The target was the small subunit of assimilatory nitrite reductase [NAD(P)H] from Pseudomonadota.

Target sequence: MTNKHFACKVEDVPTDAAKIVTVSNMPIGVFKLNDGFHALLNICPHKGAALCEGPVCGTTKETDSTEFVYDRAGEIVRCAWHGWEFDIRSGEFLVDPKVKTRRFDVSVEGSDIYVHM

Starting binder sequence: QNHFDLSDVEFSGSASDKYVKEVVAALIKYFRSSGAIILRARQDKLDPNIIHYKITRDGKIYNIRVFFDPEEDEVEFQMSNLRLYYNKPVKKLQ

Predicted starting complex, target first:
Amino acid sequence: MTNKHFACKVEDVPTDAAKIVTVSNMPIGVFKLNDGFHALLNICPHKGAALCEGPVCGTTKETDSTEFVYDRAGEIVRCAWHGWEFDIRSGEFLVDPKVKTRRFDVSVEGSDIYVHM
Amino acid sequence: QNHFDLSDVEFSGSASDKYVKEVVAALIKYFRSSGAIILRARQDKLDPNIIHYKITRDGKIYNIRVFFDPEEDEVEFQMSNLRLYYNKPVKKLQ
């Protein structure tokens, strides 16, 4: 069972960083991606850093070649402490998806963004 | 067999040269004991404390990310192609 909580206005969310809000005493990062808005708990599961305050970036793609290929720009948030990379849509650590930060469903009503928890 | 020298990678992060060399030596020892061959290295474009490696083992190529902890408390490296989390203090790599 989830309840709708106001998080922030659409215009408050940057295009290249999270908007950090406090909802029900939890720190939450709200991100704007090409497919809409996404919300993650602003706590890195590694050592508790403020995950969503890290850079929004891409990642080095897994390939069968000797070349380093950068991919998925804008889809990844990187923890500033130890460089752990998380999928913004799923909250999953790229190396091991069993490790993740909490993801919250997001809805938009007019210019108001809500997180569901 | 290509003998890439990990100690020749330019490191511009915060960790001391001594710590970086110790970590690199431990990684070389670890990779050799597992039969892996290191092919390339590149410093991360966003975080100077991260170096990326390409390694080969059993005919497959893997990406390794190594974080050189500015606090020098631990060594962390990740093998993303294997979807494994691997994090060991430098002391325990020996």

All structures and outcomes were computed, and none was confirmed by experiment.

## Variant 1

Swapping in K54I+L84M was predicted to weaken binding, and the starting design remained the running best. Binder K54, on strand 2, had hydrogen-bonded to target T63 and the S65 backbone and packed against T66 and F68. Isoleucine cannot form those side-chain bonds. Binder L84, on strand 5, had only grazed target V95. The variant could not be placed reliably on the target.

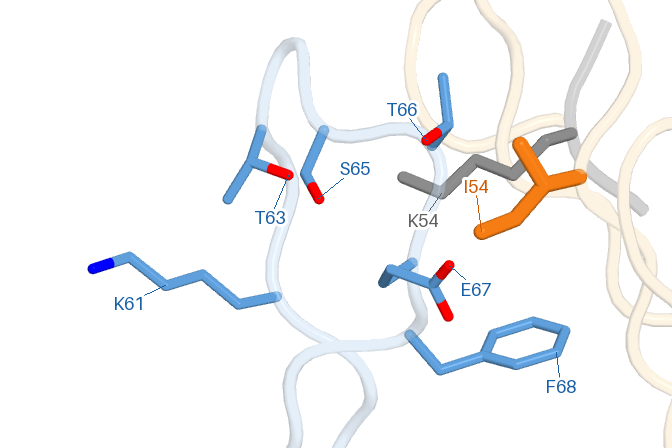
K54I near target T63, S65, T66 and F68, with the old side chain gray, the new one orange and target residues blue. Dashes in these pictures mark polar contacts in a single prediction; only those that persist from model to model count as bonds in the text.

## Variant 2

The K54Q+S80H variant, built from the running best, was predicted to be a far weaker binder and was dropped. Glutamine lacks lysine's charge and reach, while histidine put a ring where the binder's small loop residue S80 had rested against target E62. With no dependable model of the complex, neither mutation could be singled out.

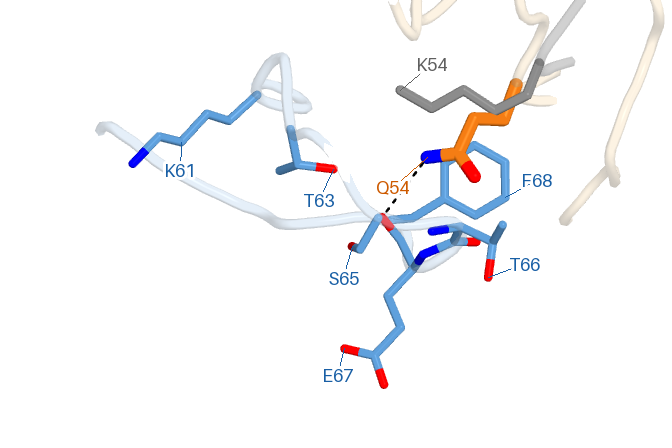
K54Q near target T63, S65, T66 and F68.

## Variant 3

R42M+F67Y sharply raised the predicted affinity and became the running best. On binder strand 1, M42 kept the arginine's packing against target F68 without its charge. On strand 3, F67 had packed against target W81 and H82, whereas Y67 retained H82 and hydrogen-bonded to the W81 backbone. Both the added hydroxyl and the nonpolar partner for F68 may have helped.

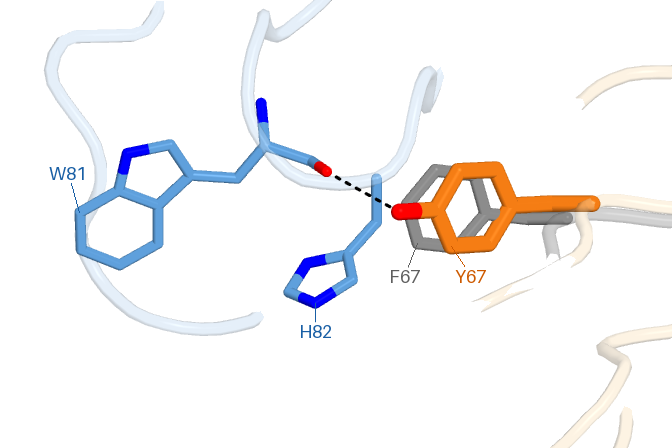
F67Y beside target W81 and H82.

## Variant 4

S12E+R83K gave a large predicted affinity loss and was rejected. Binder loop position 12 had no stable target contact before or after. On strand 5, R83 had packed against target P97, but K83 did not. Binder K54 also lost its backbone bonds to target S65 and E67, a remote change that neither mutation obviously explained.

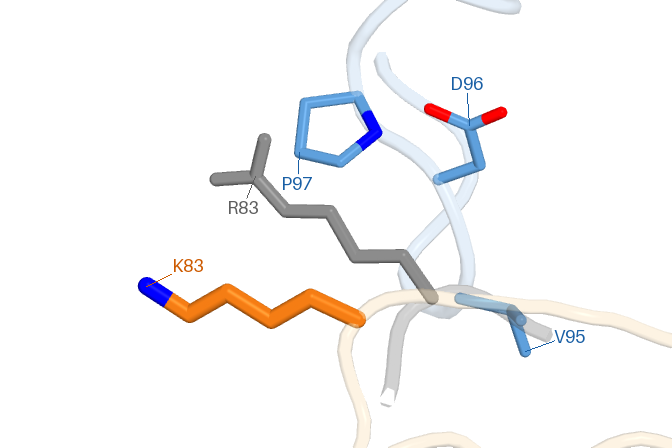
R83K near target V95, D96 and P97.

## Variant 5

Swapping in H3P+M79N left a far weaker predicted binder, which was set aside. Binder loop position 3 stayed clear of the target. On strand 4, M79 had lightly touched target E62 and V95, and N79 hydrogen-bonded to E62. However, binder K54 and N63 lost bonds to the target backbone, suggesting that the new bond came with a poorer overall fit.

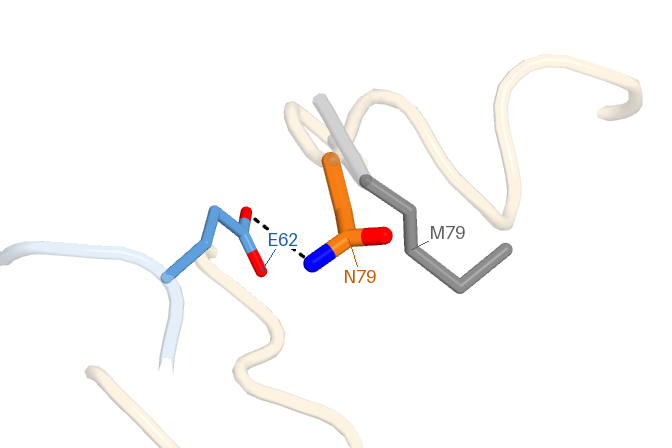
M79N beside target E62.

## Variant 6

The H52Y+R83K variant was the stronger predicted binder and replaced the running best. On binder strand 2, Y52 preserved the histidine's packing against target T60 and F68 and added a hydrogen bond to target R78. Binder K83 only brushed target V95 and P97. Since R83K had also appeared in a weaker variant, the longer tyrosine was the likelier contributor, though it was not tested alone.

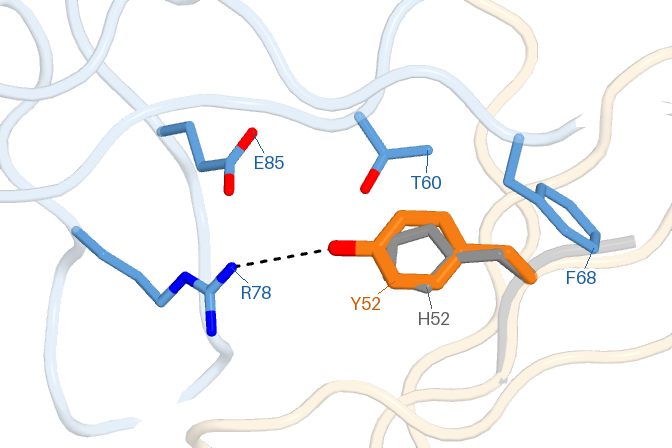
H52Y among target T60, F68, R78 and E85.

## Variant 7

K54D+E76K steeply lowered the predicted affinity and was discarded, with no reliable binding arrangement found. Aspartate replaced binder K54's long hydrogen-bond donor with a short acid, probably ill-suited to the acidic target loop spanning T63 to F68. E76K reversed the charge of a strand 4 residue that had hydrogen-bonded to and packed against target W84.

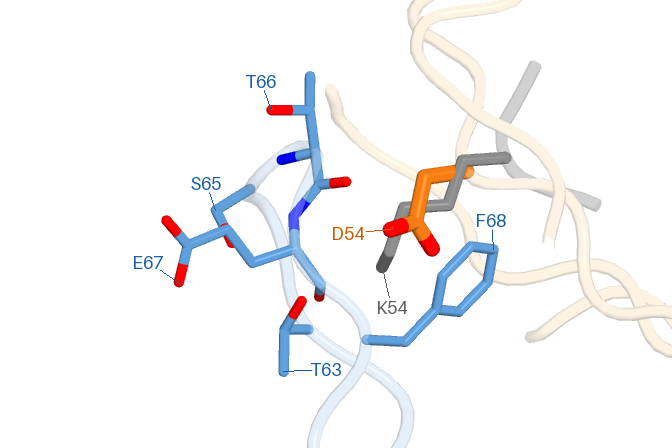
K54D, laid onto the earlier design's pose, near target T63 and S65 to F68.

## Variant 8

I50E+N81H produced a large predicted affinity loss and was not kept. Binder I50, on strand 2, had only skimmed target R78 and G83. Binder loop residue N81 had held target E62 through backbone and side-chain hydrogen bonds, which a bulkier histidine might not reproduce. The modelled complex was too uncertain to check this.

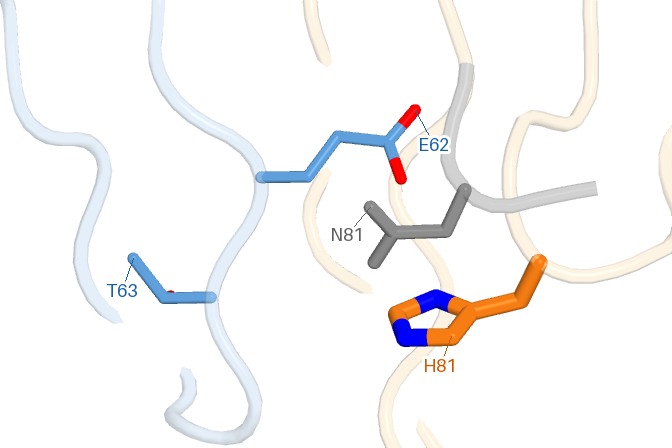
N81H, laid onto the earlier design's pose, near target E62 and T63.

## Variant 9

Swapping in R40K+N63H left predicted binding about the same, so the running best stood. On binder strand 1, K40 kept the arginine's packing against target T66 and F68, adding a T66 backbone bond and a salt bridge to E67. On strand 3, H63 retained packing against target E62 and reached F68, but lost the asparagine's bond to the T63 backbone. Gains and losses may have cancelled.

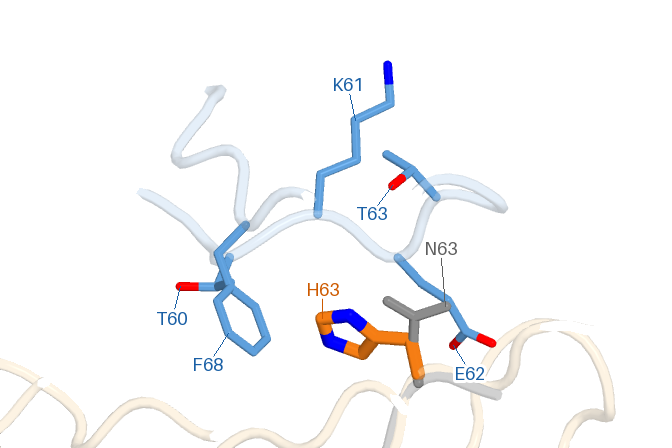
N63H near target E62, T63 and F68.

## Variant 10

The L46V+Y67V variant was predicted to bind far more weakly and was dropped. Binder loop residue L46 had packed against target P55, whereas V46 merely grazed R78. Binder V67 still met target H82 but, lacking the hydroxyl, lost the W81 backbone bond. Binder N81 also released target E62, suggesting effects beyond the shortened side chains.

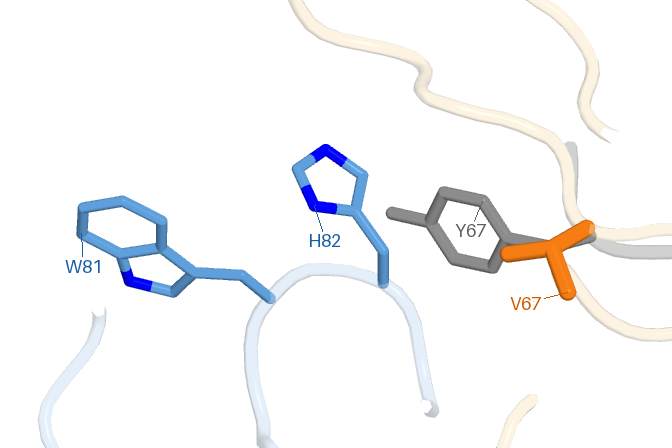
Y67V beside target W81 and H82.

## Variant 11

N63R+S80W greatly lowered the predicted affinity and was rejected. Binder N63 and S80 had both packed against target E62 while hydrogen-bonding to its loop. Arginine and a rigid indole together may have crowded that space, although no trustworthy placement emerged to show it.

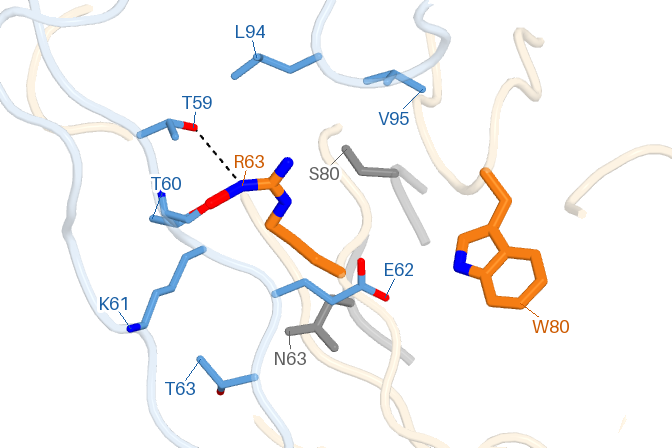
N63R+S80W near target T59 to T63, L94 and V95.

## Variant 12

I61N+Y67K gave a predicted affinity loss and was set aside. On binder strand 3, I61 had packed against target S65, while the polar N61 scarcely reached D64. Binder K67 kept contact with target H82 but not the W81 backbone bond, and binder N81 lost its bonds to target E62. As with valine, touching H82 seemed insufficient to replace tyrosine.

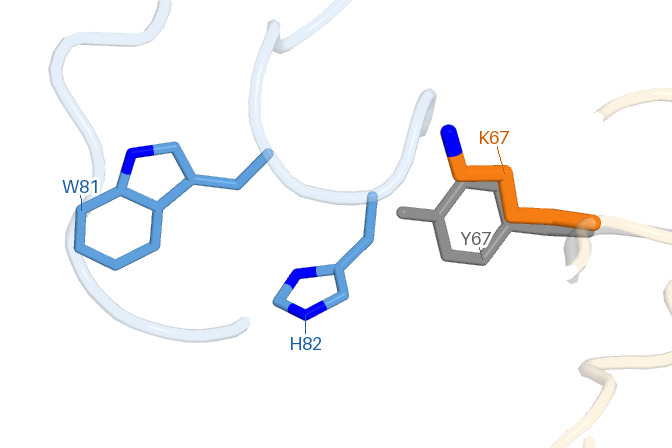
Y67K beside target W81 and H82.

## Variant 13

Swapping in A41K+E76D was predicted to weaken binding greatly, and the pair was discarded. Binder position 41, on strand 1, only brushed target F68 in either form, but neighbouring L39 and R40 stopped packing against target T66. Binder D76 kept the hydrogen bond to target W84 and lost the packing, consistent with aspartate being one methylene shorter.

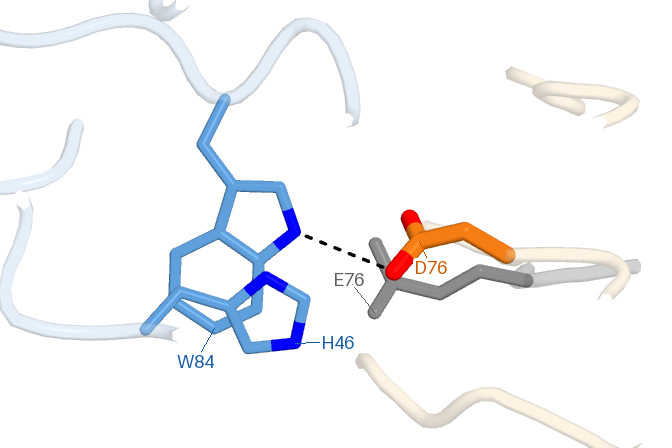
E76D near target H46 and W84.

## Variant 14

The D69F+Y85W variant was a far weaker predicted binder and was not kept. On binder strand 3, F69 traded the aspartate's hydrogen bond to target H82 for packing, and nearby Y67 lost its bond to the target W81 backbone. On strand 5, W85 covered the same target residues as tyrosine: W84, F93 and V95. The added aromatic bulk apparently did not offset the lost polar contacts.

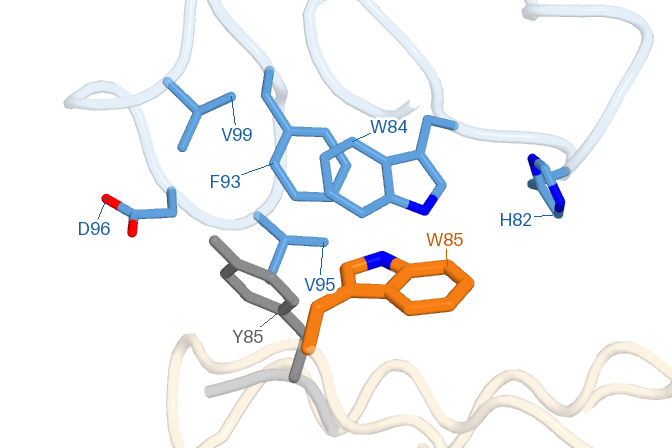
Y85W near target W84, F93 and V95.

## Variant 15

D69N+Q78K sharply lowered the predicted affinity and was rejected. Binder N69 lost the hydrogen bond to target H82, hinting that the histidine preferred a charged acceptor. On strand 4, K78 packed against target V95 as glutamine had, but binder N81 lost its bonds to target E62.

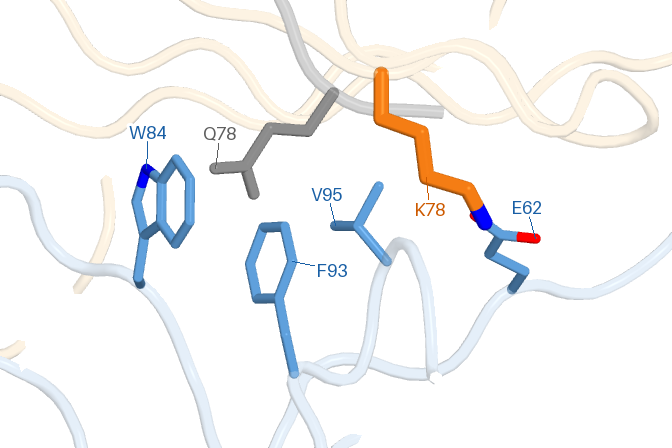
Q78K near target E62, W84, F93 and V95.

## Variant 16

Y53F+S80K gave a predicted affinity gain and became the running best. On binder strand 2, Y53 had grazed target F68, and F53 made no lasting contact. Binder K80 kept serine's packing and backbone bond with target E62, added hydrogen bonds to T59 and the T60 backbone, and packed against L94 and V95. These contacts suggest that a flexible lysine reached partners that the rings tried here could not, although Y53F may have contributed.

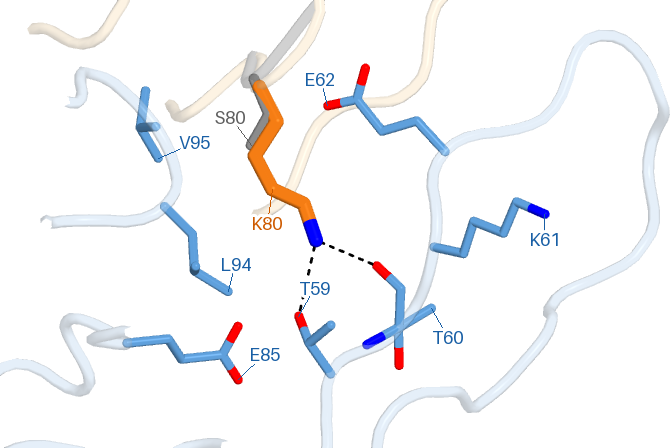
S80K among target T59, T60, E62, L94 and V95.

## Variant 17

Swapping in L46H+K54R left a far weaker predicted binder, which was dropped. Binder position 46 touched the target only lightly before and after. Binder R54 kept the bonds to the target S65 and E67 backbones but lost the one to T63, and binder R40 and D69 each lost a hydrogen bond. The broad guanidinium may have fitted this loop less well than lysine's compact amine.

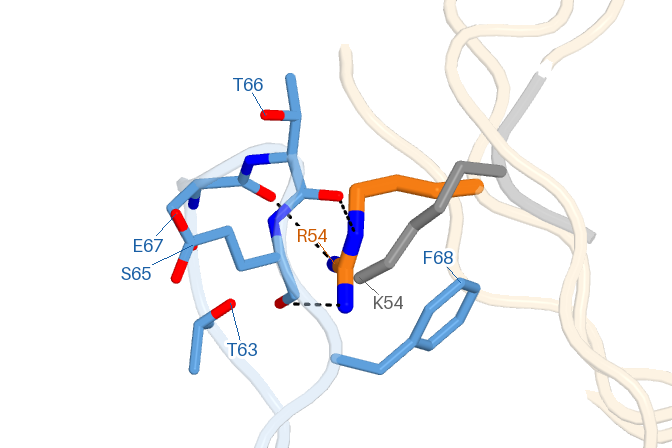
K54R near target T63 and S65 to F68.

## Final design and target preferences

The best design was variant 16, carrying R42M+H52Y+Y53F+F67Y+S80K+R83K. It had a confidently modelled interface and was predicted to bind far better than the start.

Final binder sequence: QNHFDLSDVEFSGSASDKYVKEVVAALIKYFRSSGAIILRAMQDKLDPNIIYFKITRDGKIYNIRVYFDPEEDEVEFQMKNLKLYYNKPVKKLQ

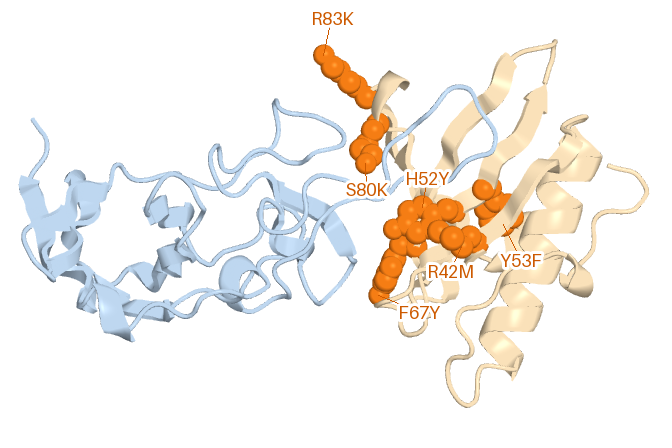
The final complex, with the target pale blue, the binder pale orange and side chains that differ from the start as orange spheres.

Because mutations came in pairs, preferences at single positions remain inferences. Along the target's T59 to F68 loop, the predictions favored lysines at binder positions 54 and 80 as long hydrogen-bond donors, N81 to hold target E62, and M42 and Y52 to pack against target F68. Around target W81, H82 and W84, they favored binder Y67 for its ring and hydroxyl, D69 as an acceptor, and E76 for both bonding and packing. Binder D44 and R65 formed salt bridges with target R78 and E85, respectively, and were never varied. Binder Y85 covered target W84, F93 and V95.

The predictions disfavored variants that replaced binder K54, even with arginine, put rings at 80 or 81, substituted valine or lysine for Y67, removed the acid at 69, or shortened or reversed the one at 76.